User: Which surface of the fungal Protein yippee-like does this nanobody cover?

Target: MGFTYRAYLDEEAKRCKIYACSKCNSHLSTFDYLISKDFHGVHGKAYLFENVVNIVVSHESEVREMTTGKHLIRYISCSGCDEELGWKYIKAYERDQKYKEGKFILEKCGLEQIVSVARDRILK

Starting nanobody: QLQLVESGGGLVQAGGSMRLSCAASGSLPFYRAGWHRQAPGKQRELVAAIFQGPPNYDDSVKGRFTISRDNTKNTVYLQMNSLKVEDTAVYYCARRDIERSGKTYWGQGTQVTVSS

Advisor: It covers a hydrophobic patch formed by target F31, L34, I35 and Y99, along with charged target residues including D32, K37, D38 and E50. All structures and binding outcomes described here are computed, not measured.

User: Binder Q52 hydrogen-bonds to target Y99, and binder N56 rests against target F31, L34 and K37. What does Q52T+N56I do in CDR2?

Advisor: It scores below the start, with no reliable pose. Losing polar side chains may matter, but the two effects cannot be separated.

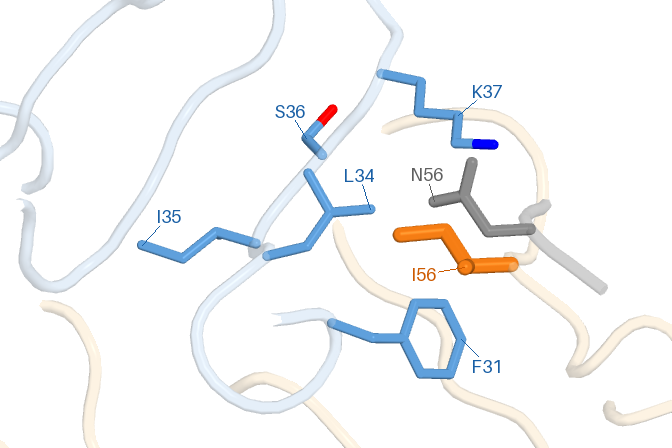
N56I is shown near target F31, L34 and K37, with the old side chain gray, the new one orange and target residues blue. Only one of the repeated predictions is pictured each time, with dashes for its possible hydrogen bonds; a bond that most other predictions lack is treated as absent in the text.

User: Binder F51 lies against target I35 and Y99, while binder D58 grazes target K17 and F31. How about F51L+D58T?

Advisor: Predicted binding is reduced, and the placement is uncertain. Leucine may cover the patch less fully than a ring, though D58T could contribute.

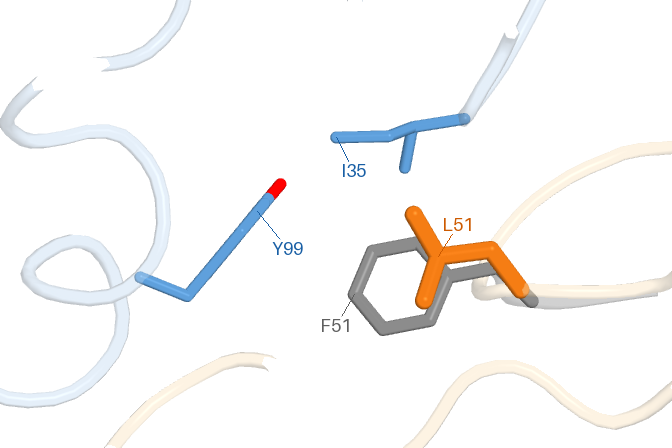
F51L is overlaid on the earlier pose beside target I35 and Y99.

User: And F51M alone, at that same contact?

Advisor: This scores below the start. No dependable pose emerges, but flexible methionine is plausibly a poor substitute for a flat, rigid ring.

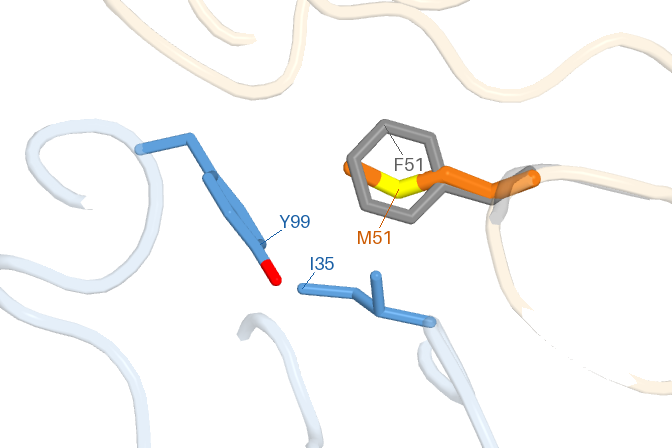
F51M is shown with target I35 and Y99.

User: In CDR3, I98 contacts target I35 and Y99, and its backbone hydrogen-bonds to target K103. What about I98Y?

Advisor: Predicted binding is reduced. The geometry is unresolved; tyrosine may be too bulky here.

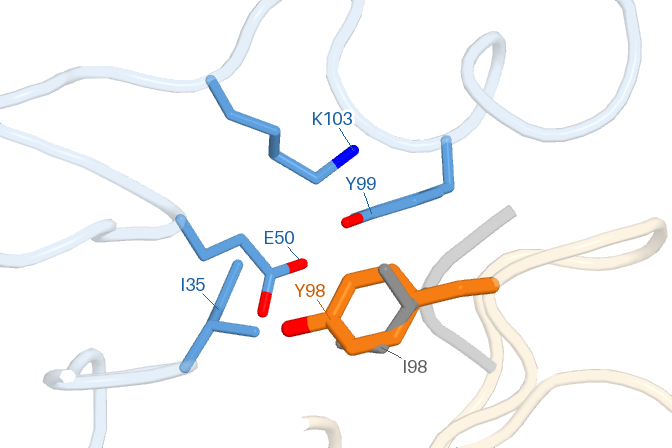
I98Y is overlaid on the earlier pose near target I35, Y99 and K103.

User: Binder F30, in CDR1, touches target Y99, while binder E99 has no stable partner. What if both change along with I98, in F30I+I98L+E99L?

Advisor: That scores above the start and becomes the working design. Binder I30 still touches target Y99, binder L98 keeps only target I35, and binder L99 reaches target K98. Binder Q52 loses its hydrogen bond. Leucine against the lysine's hydrocarbon stem may help, but no replacement is isolated.

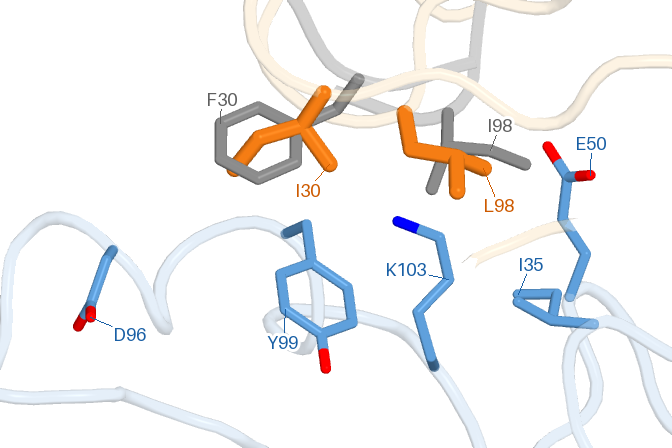
I98L and F30I are shown with target I35, Y99 and K103.

User: Binder F51 still meets target I35 and Y99, and binder Y57 skims target K17 and F31. How does F51N+Y57K+L99Y fare?

Advisor: It scores far below the working design and has no trustworthy pose. Polar asparagine on a hydrophobic patch is one possible cause.

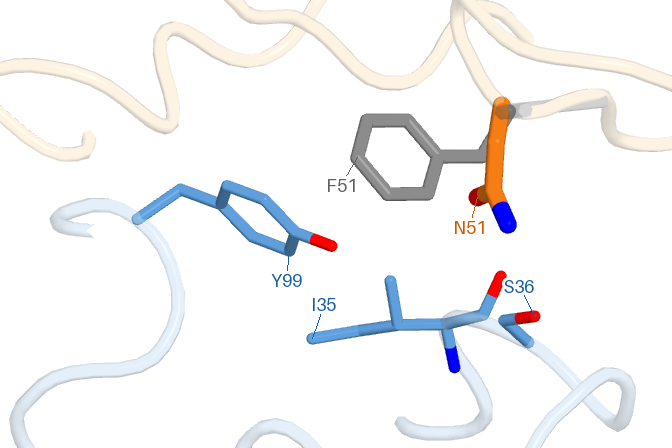
F51N is overlaid on the earlier pose near target I35, S36 and Y99.

User: What if that ring alone changes, with F51V?

Advisor: Predicted binding is greatly reduced. The contacts are uncertain, but valine is probably too short to span target I35 and Y99.

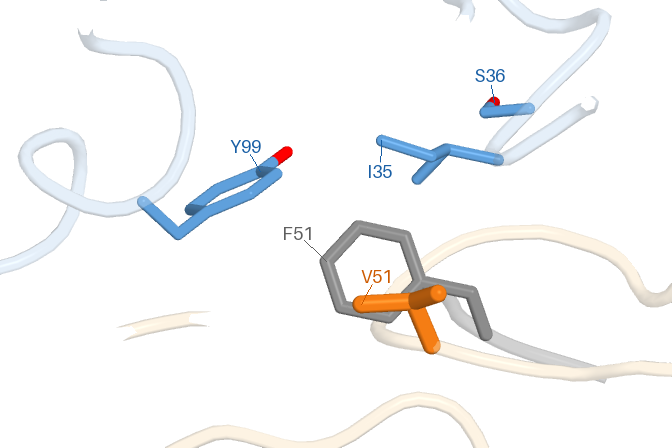
F51V is shown with target I35, S36 and Y99.

User: Binder D58 brushes target F31, and binder L98 sits on target I35. What does D58S+L98K give?

Advisor: It scores far below the working design, without a clear placement. A charge against isoleucine may be costly, as may losing the aspartate.

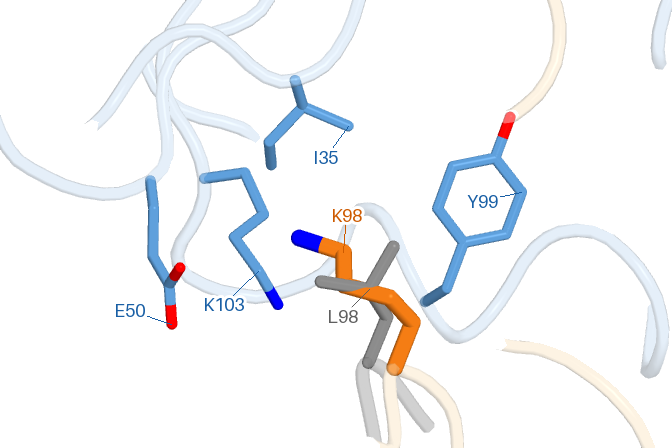
L98K is overlaid on the earlier pose near target I35, E50 and K103.

User: Binder N56 contacts target F31 and L34, and binder R96 forms a salt bridge with target E50. What about N56V+Y57V+R96K, which includes the lightly touching Y57?

Advisor: Predicted binding is sharply reduced, and no pose is convincing. Lysine keeps the charge but may miss arginine's geometry; either valine could also be responsible.

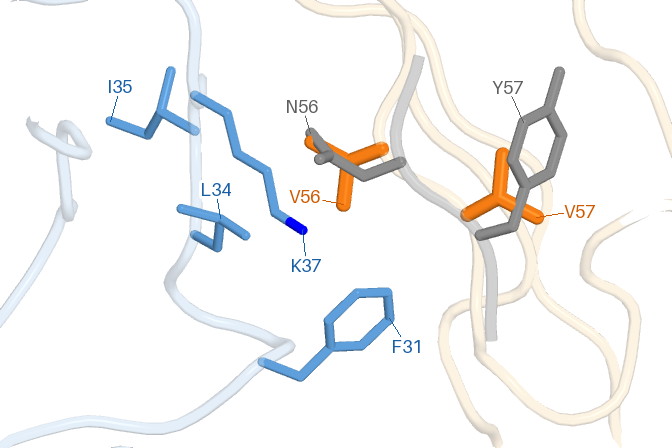
N56V and Y57V are shown with target F31, L34 and K37.

User: Back at the contacts with target F31 and I35, how does D58S+L98E do?

Advisor: It scores far below the working design, with its pose unresolved. Binder position 98 may dislike either charge, although both trials share D58S.

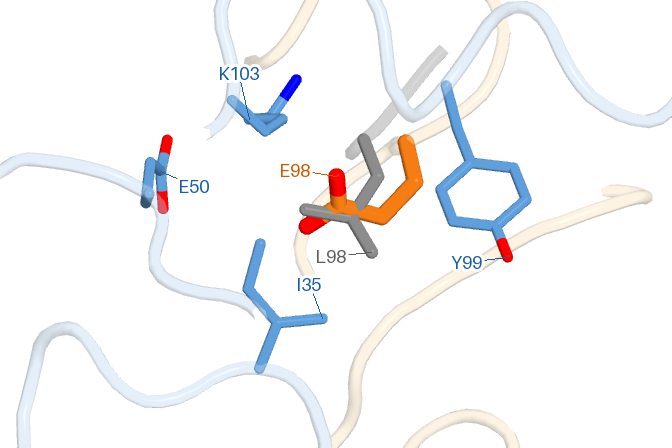
L98E is overlaid on the earlier pose near target I35, E50 and K103.

User: F51Y+L99D changes the ring on target I35 and Y99 and the leucine on target K98. What happens?

Advisor: Predicted binding is greatly reduced. Aspartate could in principle pair with the lysine, but no reliable pose supports that, and either replacement could be at fault.

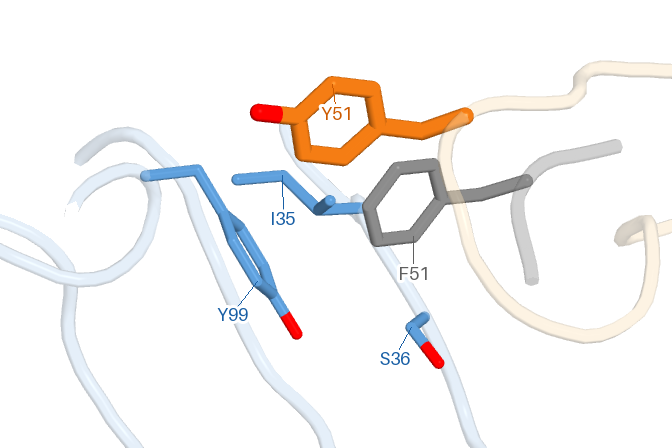
F51Y is shown with target I35, S36 and Y99.

User: And Y57H+L99F, changing the light contact with target K17 and F31 and that same leucine?

Advisor: It scores below the working design. Binder H57 grazes target F31, while binder F99 has no lasting contact. Losing the packing against target K98 may explain the drop.

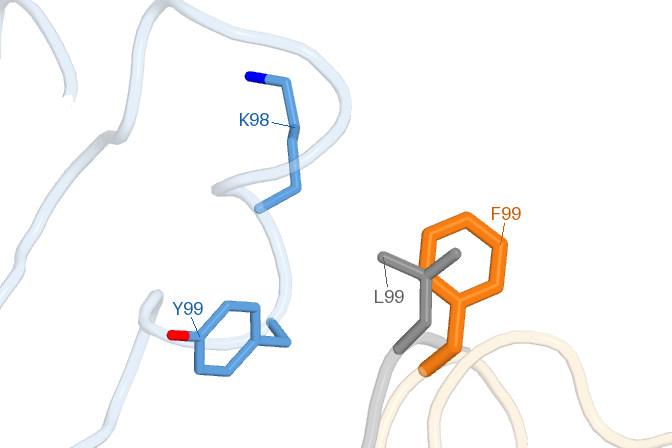
L99F is shown with target K98 and Y99.

User: What does F51Y do by itself, against target I35 and Y99?

Advisor: Predicted binding is greatly reduced even without L99D. The placement is uncertain, but the added hydroxyl may lack room or a hydrogen-bond partner.

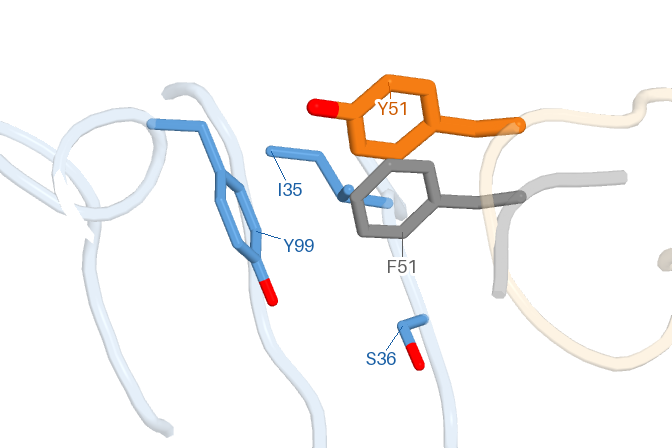
F51Y appears beside target I35, S36 and Y99.

User: Binder I30 touches target Y99, and binder A33 has no steady contact. How about I30F+A33D in CDR1?

Advisor: It scores far above the working design and takes its place. Binder F30 lies against both target D96 and Y99, while binder L46 loses target D32. The broader ring may help. Binder D33 has no stable target contact, but an indirect contribution remains possible.

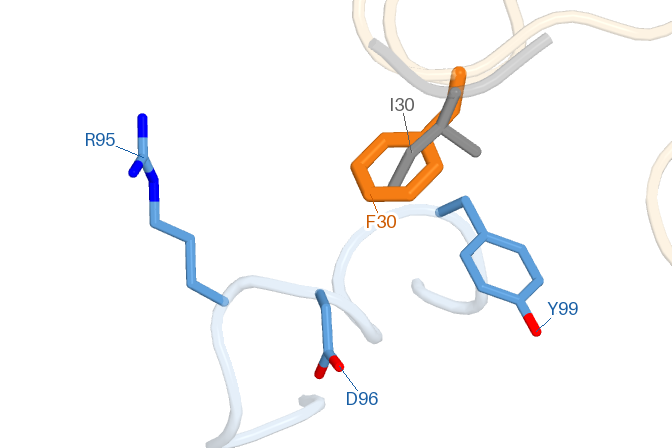
I30F is shown with target R95, D96 and Y99.

User: What if F30H replaces that ring on target D96 and Y99?

Advisor: Predicted binding is strongly reduced. Histidine keeps both partners, and binder L46 regains target D32, so the contacts do not explain it. Histidine's smaller, more polar ring may pack less favorably.

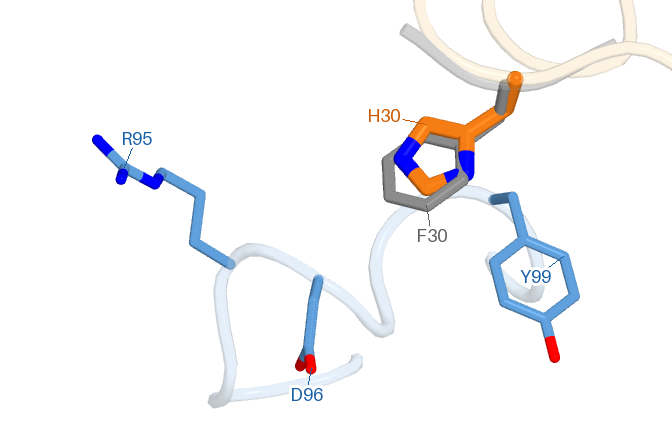
F30H is shown with target R95, D96 and Y99.

User: F30K+F51E+S101D changes both rings touching target Y99, plus a CDR3 serine without a regular partner. What follows?

Advisor: It scores far below the working design, with no credible pose. Putting charges at two hydrophobic contacts is the likely cost.

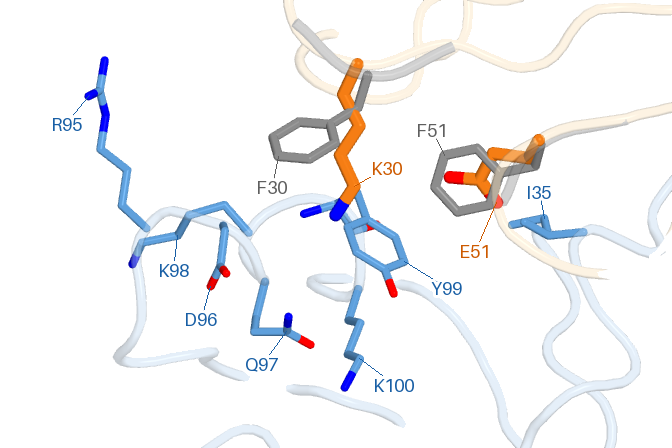
F30K and F51E are overlaid on the earlier pose near target I35, D96 and Y99.

User: Binder R32 hydrogen-bonds to the backbone of target D32 and L34. Binder L98 touches target I35 and now has a backbone hydrogen bond to target K103. What about R32L+L98V?

Advisor: Predicted binding is about unchanged, so the working design stays. Binder L32 only skims target L34 and I35, while binder V98 shifts to target Y99 and keeps the backbone bond. Binder Q52 gains packing and a hydrogen bond with target Y99, and binder P54 settles against target D38. However, binder R96 loses its salt bridge, and binder L99 loses a contact with target Y99. The gains and losses may cancel.

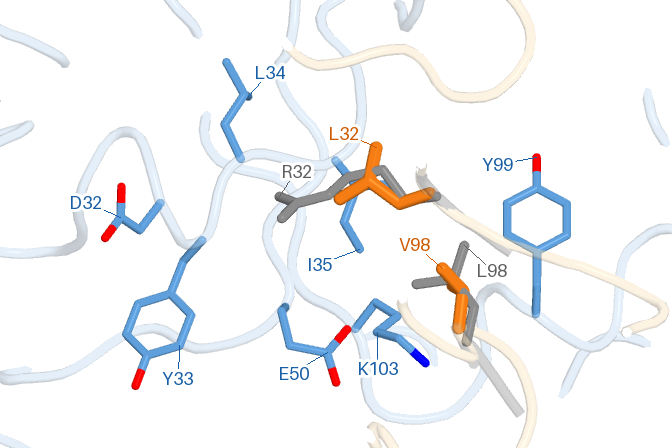
L98V and R32L are shown with target L34, I35, Y99 and K103.

User: In the working design, CDR2's P54 only brushes target D38. What does P54S do?

Advisor: Predicted binding is improved, and this becomes the working design. Binder S54 hydrogen-bonds to target D38, and binder L46 regains target D32. Serine can donate a hydrogen bond where proline cannot, which probably suits the aspartate.

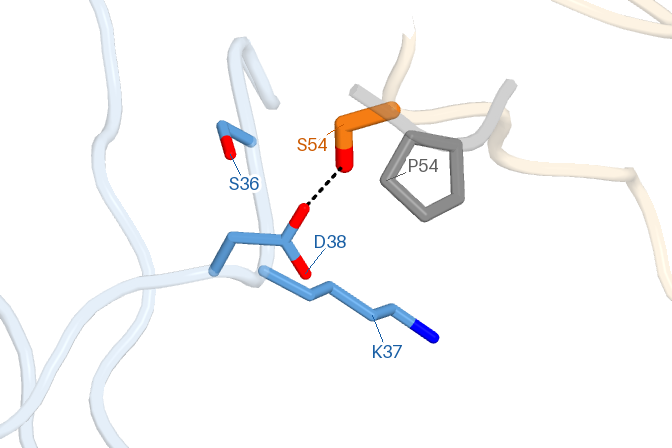
P54S is shown with target S36, K37 and D38.

User: Binder D58 now forms a salt bridge with target K17 and rests on target F31. What about F30D+F51D+D58Y, which also changes both rings on target Y99?

Advisor: It scores far below the working design and cannot be placed reliably. Losing both rings and a charge pair is a plausible reason, though their shares are unknown.

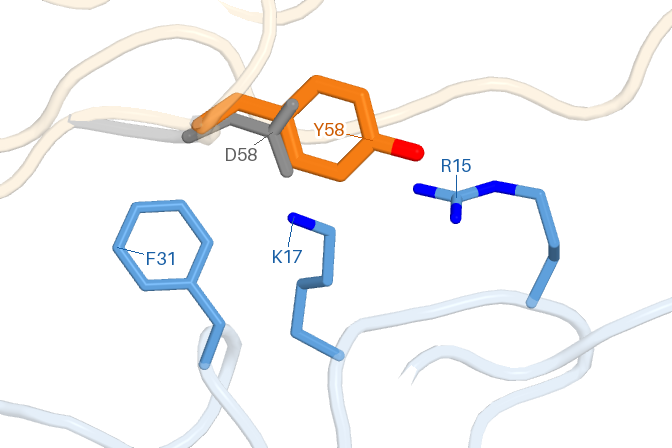
D58Y is overlaid on the earlier pose near target R15, K17 and F31.

User: Which design comes out best overall?

Advisor: The one carrying A33D+P54S+I98L+E99L, which scores far above the start and has a confidently predicted interface.

Its sequence: QLQLVESGGGLVQAGGSMRLSCAASGSLPFYRDGWHRQAPGKQRELVAAIFQGSPNYDDSVKGRFTISRDNTKNTVYLQMNSLKVEDTAVYYCARRDLLRSGKTYWGQGTQVTVSS

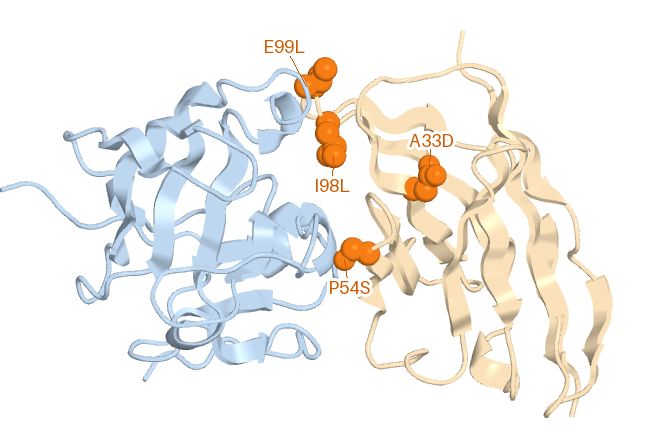
The whole complex shows the target in pale blue and the binder in pale orange, with side chains that differ from the start as orange spheres.

User: What does this target want from a binder?

Advisor: The predictions favor phenylalanine at binder position 30, against target D96 and Y99, and at binder position 51, against target I35 and Y99. In CDR3 they favor an aliphatic side chain at 98, with its backbone bonded to target K103, and leucine at 99 against target K98 and Y99, though that evidence comes mostly from combined replacements.

Around this hydrophobic center, they favor binder S54 hydrogen-bonding to target D38. The best design also pairs binder D58 and D59 with target K17, binder R96 with target E50, and binder R32 with the target backbone, although one variant loses the R32 hydrogen bonds and the R96 salt bridge at no net predicted cost.

On the binder, the predictions argue against histidine at 30, tyrosine at 98, and methionine, valine or even tyrosine at 51. Less directly, they also disfavor charges at 30, 51 and 98.